Engineer: The target is a bacterial HU family DNA-binding protein, with this sequence: MNRAEIIESVSDRTGLTRLEVSAVFEGILKMIESELARGGTVELRRFGTFRCVKRAARRAVNPRTGEPVHVDQRIMPVFKPSPKLREAVAAVKL

The starting design is a 66-residue minibinder: SKDEEMEEALKRIRKDFRKDFRKTLKKIEATGGDKEAVDKIMEKFGKRQLETFEDLIDELEDIEDS

Structure prediction before any mutation:
Amino acid sequence: MNRAEIIESVSDRTGLTRLEVSAVFEGILKMIESELARGGTVELRRFGTFRCVKRAARRAVNPRTGEPVHVDQRIMPVFKPSPKLREAVAAVKL
Amino acid sequence: SKDEEMEEALKRIRKDFRKDFRKTLKKIEATGGDKEAVDKIMEKFGKRQLETFEDLIDELEDIEDS
């Protein structure tokens, strides 16, 4: 399911226009991006939390050549699912 | 009744949303397409919608628990 399909489904279920739904969707995504960019967190009750984590610098091995490679310290965005969301997918078979 | 209270809450939220949405579109138009200005407007709009949604959920839970 892509963005366009999400907007269409939400528009149908709420009676809001596609433009209204699209504006809300884009506004929420922008707020999440902006909050993470300032090192903040976004907690969505019953769904999960977006936050930044620091990945330590490390030495690794190129699996193709066997040669050592340096991986720089970096900041990564992560999503921590709520217990409710984890429960929702517990029976999924892939 | 609980159904009437829920309906009134949803009507109020929809009315407030449509007023805010129209105002937001006018602000975006006034920027003349300045990307930074539009991004800031959209960020603030999204934050307001999440706050409104959490307030609505709290209100609906209070109605259900009454």

How does it sit on the target?

Analyst: Every structure and outcome here is a computed prediction, and none is an experimental measurement. On the binder's first helix, Phe17 and Phe21 lie against the target's Leu16 to Val24 stretch, and Arg18 forms a salt bridge with target Glu20.

On the second helix, Met42, Phe45, Gln49 and Leu50 cover a largely nonpolar target surface that includes Ala23, Val24, Ile28, Met31 and Leu44. Binder Asp39, Glu43, Asp58 and Glu61 pair with target Lys30, Arg38, Arg45 and Arg46, respectively. This design is the initial template, the running best against which each candidate is compared.

Engineer: What happens with R18V and F21N?

Analyst: The candidate comes out behind in the prediction, with no reliable placement on the target. Valine cannot reproduce Arg18's salt bridge to target Glu20, and asparagine lacks the ring that Phe21 lays against target Leu19, Glu20 and Ala23. Either loss could be responsible.

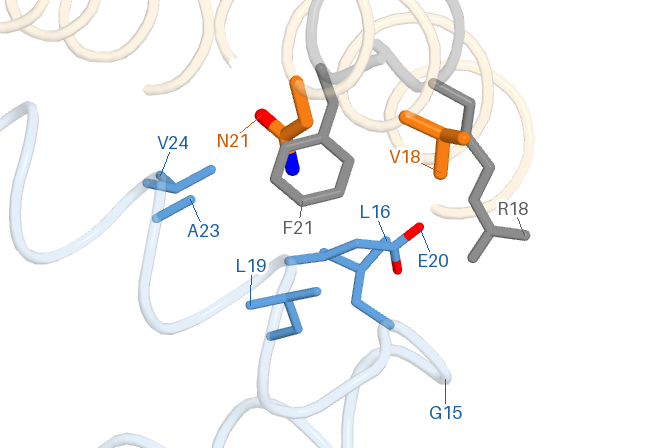
F21N and R18V are shown near target Leu19, Glu20 and Ala23, with old side chains gray, new ones orange and target residues blue. Here and below, any dashes link polar atoms that lie close in one sampled model; the text counts only contacts that most of the models share.

Engineer: How about L25K with E43N?

Analyst: The predicted effect is negative, and the pose becomes uncertain. Binder Leu25 has no stable target contact, but Glu43 touches target Met31, hydrogen-bonds to Ser34 and pairs with Arg38. Shorter, neutral asparagine probably serves that site poorly, though L25K could also disturb the binder's fold.

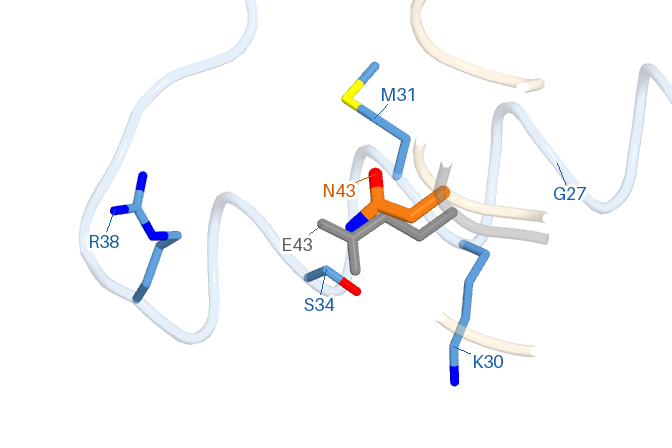
E43N is shown with target Met31, Ser34 and Arg38.

Engineer: And F21E together with I57V?

Analyst: That pair falls behind in the prediction and yields no dependable pose. F21E puts a negative charge where the ring rests against target Glu20, so repulsion is plausible. Binder Ile57 only grazes target Arg46, but its share cannot be separated out.

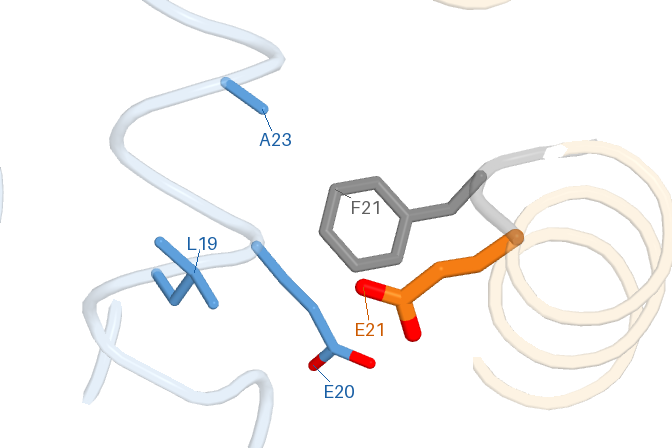
F21E appears beside target Leu19, Glu20 and Ala23.

Engineer: What do I13F and Q49M do?

Analyst: They come out ahead in the prediction, and both enter the template. Binder Ile13 has no lasting target contact, whereas the larger Phe13 reaches target Leu16. Met49 keeps glutamine's contact with target Val24 and adds Ile28, as suits a flexible, nonpolar side chain. Better hydrophobic coverage may explain the gain, though neither mutation is isolated.

Other contacts shift too. Binder Arg14, Glu54 and Asp55 pick up target Gly15, Leu44 and Arg45, respectively, while binder Phe21, Met42 and Leu50 lose target Leu19, Ala23 and Ile28.

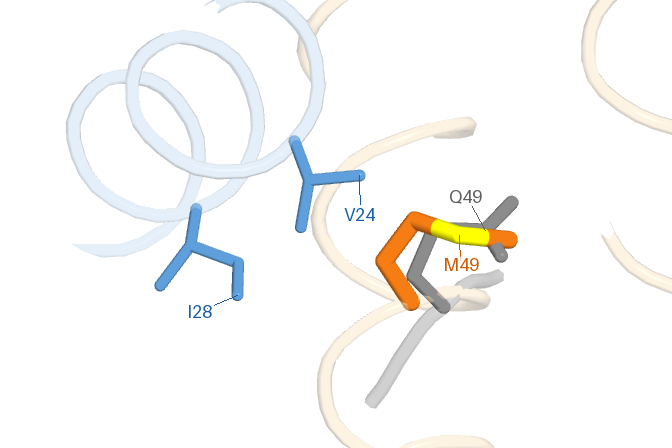
Q49M is shown with target Val24 and Ile28.

Engineer: What about the reversal M49Q, combined with E54Q?

Analyst: The prediction is about level, so the template stays. Gln49 gives up target Ile28, but binder Leu50 regains it, which may compensate. Gln54 loses the salt bridge to target Arg45 while still hydrogen-bonding to its backbone and touching target Leu44. The charge at binder position 54 seems dispensable in this combination.

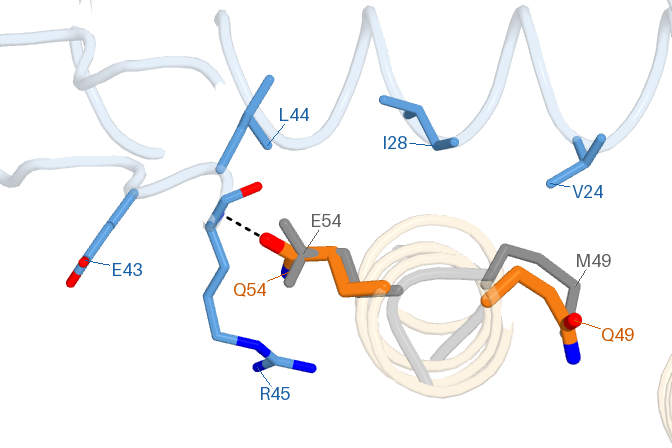
E54Q and M49Q appear with target Val24, Ile28, Leu44 and Arg45.

Engineer: How do R14M and R18K fare on the first helix?

Analyst: The predicted effect is strongly negative, leaving no trustworthy pose. In the template, Arg14 and Arg18 hydrogen-bond to the target backbone at Thr14 and Gly15, and Arg18 also pairs with target Glu20. Methionine's side chain cannot donate such a bond. Lysine keeps the charge but lacks arginine's broad, branched tip, so both mutations may loosen the hold on this loop.

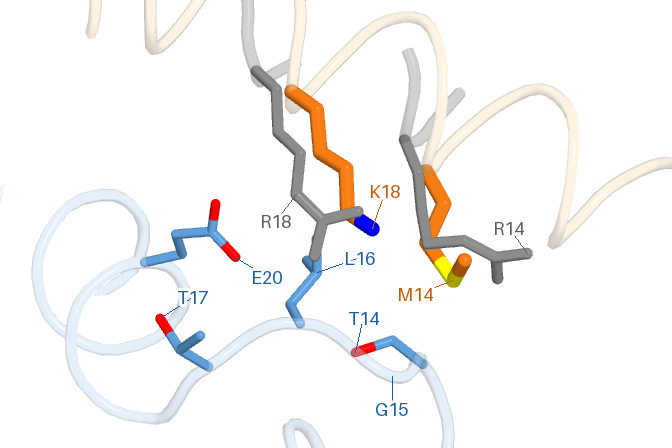
R18K and R14M are shown near target Thr14, Gly15, Leu16 and Glu20.

Engineer: What comes of L10R and F45I?

Analyst: This candidate lands far behind in the prediction and cannot be placed with confidence. Binder Phe45 covers target Ala23 and Val24, small side chains that isoleucine may not reach as well. Binder Leu10 just brushes target Arg13, so arginine there could add charge repulsion.

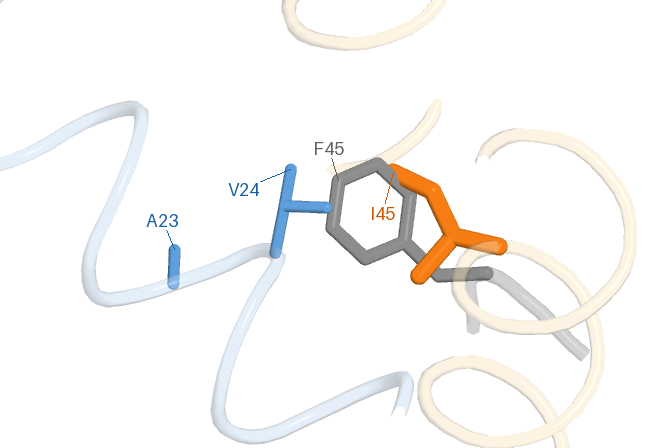
F45I appears beside target Ala23 and Val24.

Engineer: Suppose F45I comes with F17V instead?

Analyst: There is a large negative effect in the prediction, and the binder's position is unresolved. Binder Phe17 meets target Leu16, Glu20 and Val24, sharing Val24 with binder Phe45. Replacing both rings with smaller, beta-branched side chains probably leaves this patch underfilled.

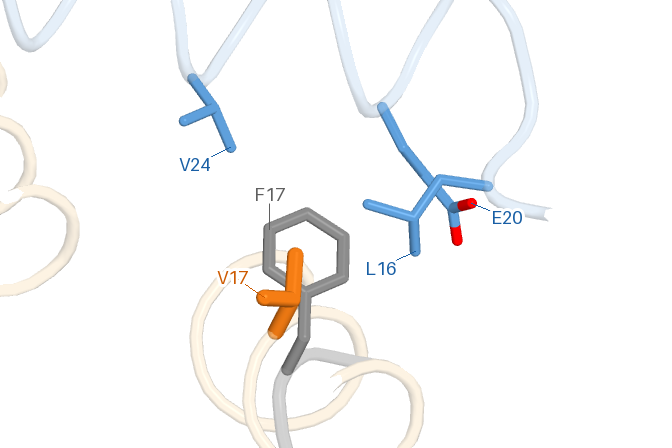
F17V is shown with target Leu16, Glu20 and Val24.

Engineer: What about D39E and E54N on the second helix?

Analyst: They come out far behind in the prediction, without a credible pose. D39E lengthens the side chain paired with target Lys30, while E54N shortens and neutralizes the one against target Leu44 and Arg45. Since the Gln54 candidate holds level, charge loss alone is an unlikely cause. Altered reach at position 39 or asparagine's low helix propensity might matter.

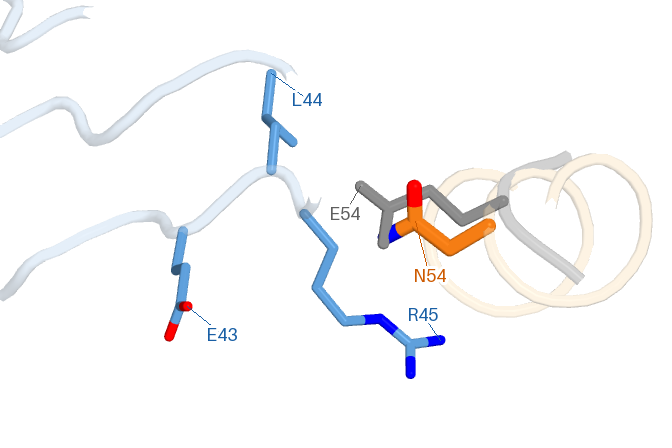
E54N appears with target Glu43, Leu44 and Arg45.

Engineer: And F17W with F53Y?

Analyst: The predicted effect is sharply negative, and no clear docking emerges. Both binder phenylalanines touch target Val24 in the template. Tryptophan adds bulk and tyrosine adds a hydroxyl that is costly to bury, so either could spoil a close nonpolar fit despite being aromatic.

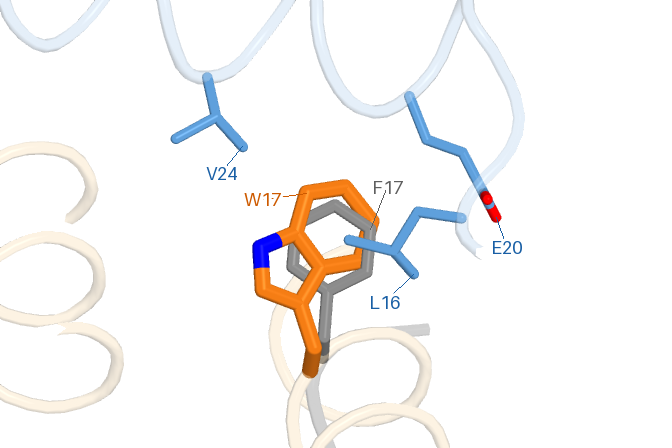
F17W is shown beside target Leu16, Glu20 and Val24.

Engineer: What does R14Q do by itself?

Analyst: It puts the candidate behind in the prediction. Gln14 retains the hydrogen bond to the backbone of target Thr14 but loses arginine's contact with target Gly15 and Leu16. Binder Phe13 also leaves target Leu16, and binder Met49 leaves target Ile28. This suggests that arginine's long side chain contributes packing beyond the hydrogen bond.

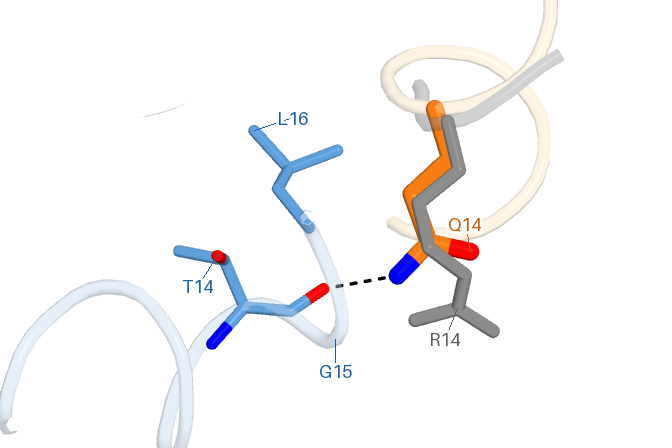
R14Q appears with target Thr14, Gly15 and Leu16.

Engineer: How does the candidate with F21R and E43S do?

Analyst: It comes out behind in the prediction, with its placement in doubt. Arginine might pair with target Glu20, but it replaces a ring that covers both that residue and Ala23. Serine is uncharged and probably too short to replace binder Glu43 against target Met31, Ser34 and Arg38.

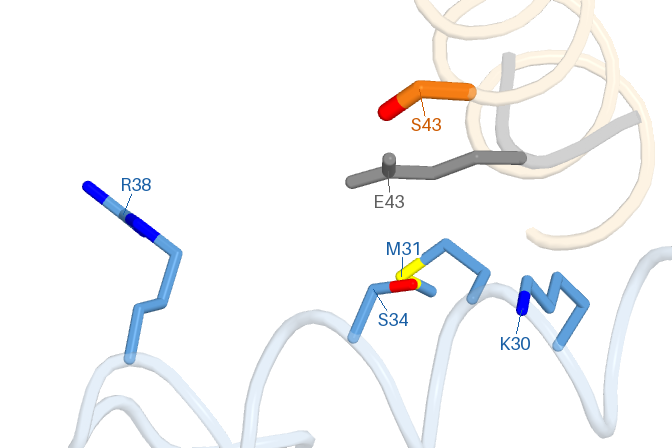
E43S is shown near target Met31, Ser34 and Arg38.

Engineer: What about F13V plus E54T?

Analyst: The prediction is essentially unchanged, and the template is kept. Val13 loses target Leu16, and Thr54 loses target Leu44 and Arg45. Binder Arg14 and Arg18 also drop their bonds to the target backbone. Binder Phe21 and Met42 regain target Leu19 and Ala23, which may offset this. Neither Phe13 nor Glu54 appears indispensable.

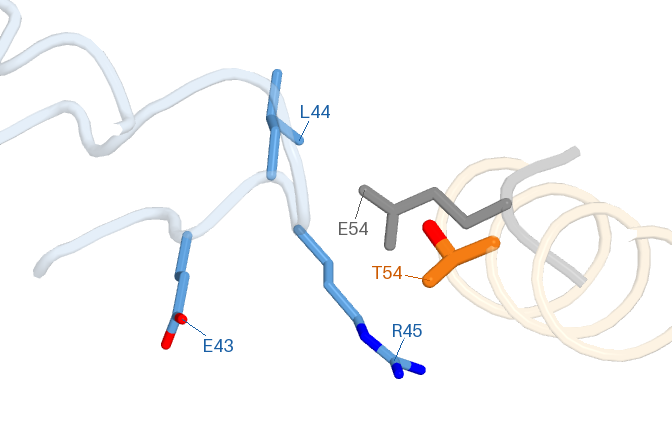
E54T appears beside target Glu43, Leu44 and Arg45.

Engineer: What happens with M6K and K19P in the first helix?

Analyst: The predicted effect is positive, and this candidate becomes the template. Neither position holds a target contact before or after, although binder Phe21 recovers target Leu19. Proline usually bends or breaks a helix and might adjust this one, but the contacts do not establish a cause.

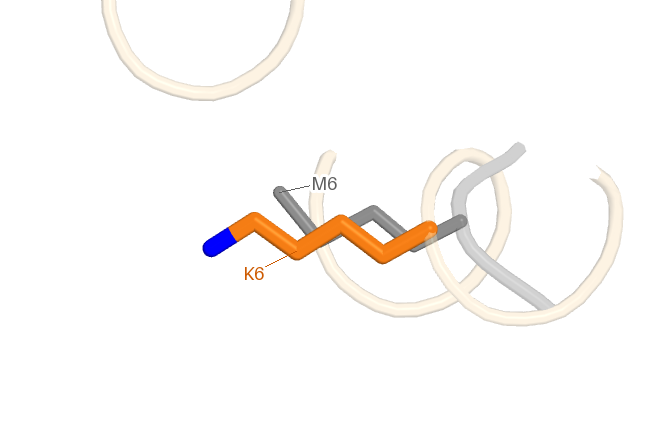
M6K is shown with no target residue close enough to draw.

Engineer: And T52L alone, in the second helix?

Analyst: It comes out ahead in the prediction and is carried forward. Neither side chain steadily touches the target, and binder Arg14 and Phe21 lose target Gly15 and Leu19, so the contacts do not explain the gain. Leucine favors helices more than threonine does and may stabilize the binder itself.

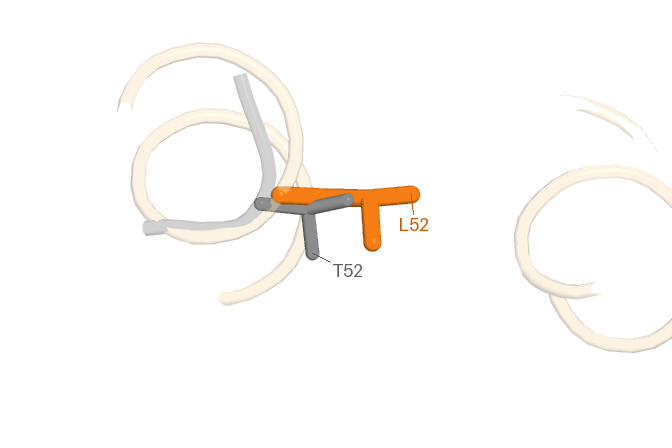
T52L appears without any target residue in drawing range.

Engineer: What does V38T change?

Analyst: It makes little difference to the prediction and is not adopted. Threonine resembles valine in shape, and neither maintains contact with the target from this binder position.

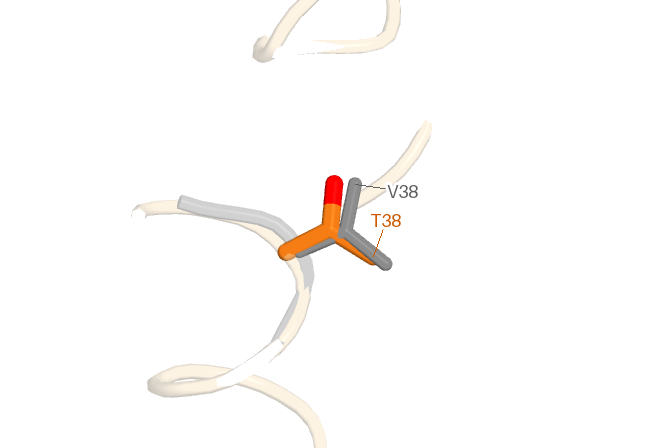
V38T is shown, with the target too distant to draw.

Engineer: How about D3E and E36K?

Analyst: The candidate is roughly even in the prediction, so the template stands. Both binder positions lack persistent target contacts before and after, which may be why even a charge reversal is tolerated.

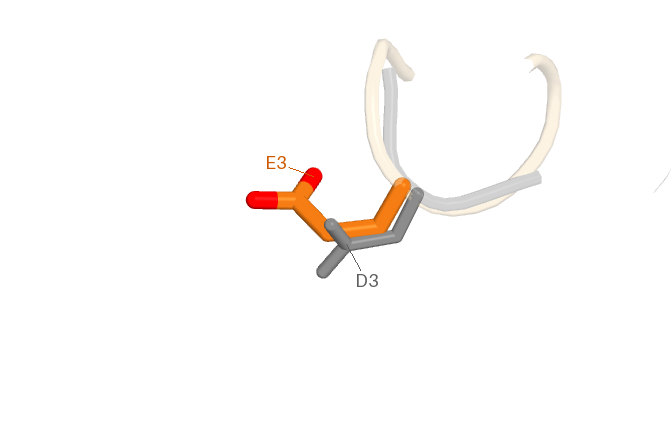
D3E appears with no target residue near enough to include.

Engineer: What do F17L and E43R do?

Analyst: Together they fall far behind in the prediction. Leu17 keeps target Leu16 but no longer reaches Glu20 or Val24. Arg43 rests against target Lys30 and Ser34, giving up Met31 and the salt bridge to Arg38. Binder Phe13 and Lys47 also lose target Leu16 and Met31. Reduced nonpolar coverage and a positive charge among basic target residues are both plausible causes.

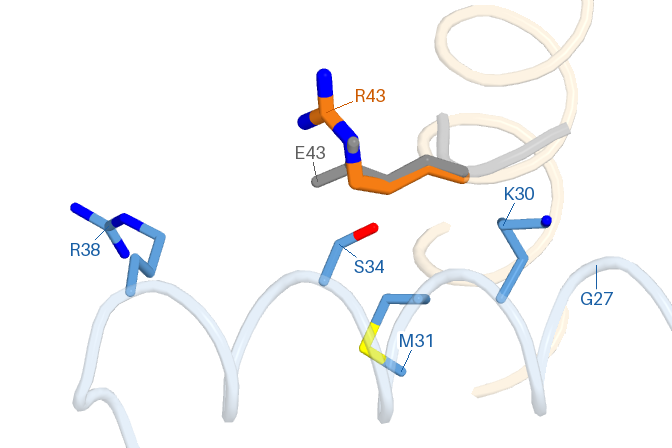
E43R is shown with target Lys30, Met31, Ser34 and Arg38.

Engineer: Which design is best overall?

Analyst: The template carrying M6K, I13F, K19P, Q49M and T52L comes out far ahead of the start in the prediction, with a confidently modelled interface. Its sequence is: SKDEEKEEALKRFRKDFRPDFRKTLKKIEATGGDKEAVDKIMEKFGKRMLELFEDLIDELEDIEDS

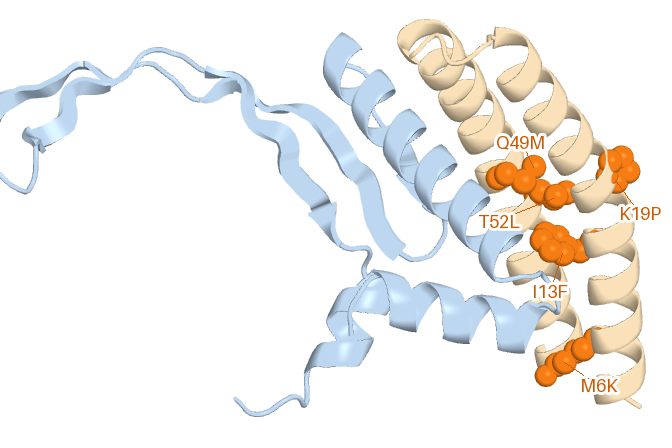
The whole final complex shows the target in pale blue and the binder in pale orange, with side chains that differ from the start as orange spheres.

Engineer: What does this target want from a binder?

Analyst: The predictions favor a nonpolar center, with phenylalanines at binder positions 17, 21, 45 and 53 around target Ala23 and Val24, and Leu50 against target Met31 and Leu44. Binder Phe13 and Met49 are favored as a pair, although each is replaced in a candidate that holds level.

Around that center, they favor arginines at binder positions 14 and 18 for the target's loop backbone and Glu20. Acidic side chains at binder positions 39, 43, 55, 58 and 61 complement target Lys30, Arg38, Arg45, Arg46 and Lys84, while position 54 can do without its charge. Away from the interface, Leu52 and the Lys6 and Pro19 pair are preferred.

The predictions argue against shrinking or enlarging the central rings, making them polar, replacing those arginines, or removing the acid at binder position 43. Even the mild-looking pair D39E and E54N is disfavored. Apart from R14Q, these warnings rest on paired mutations, so they apply more firmly to the combinations than to any single residue.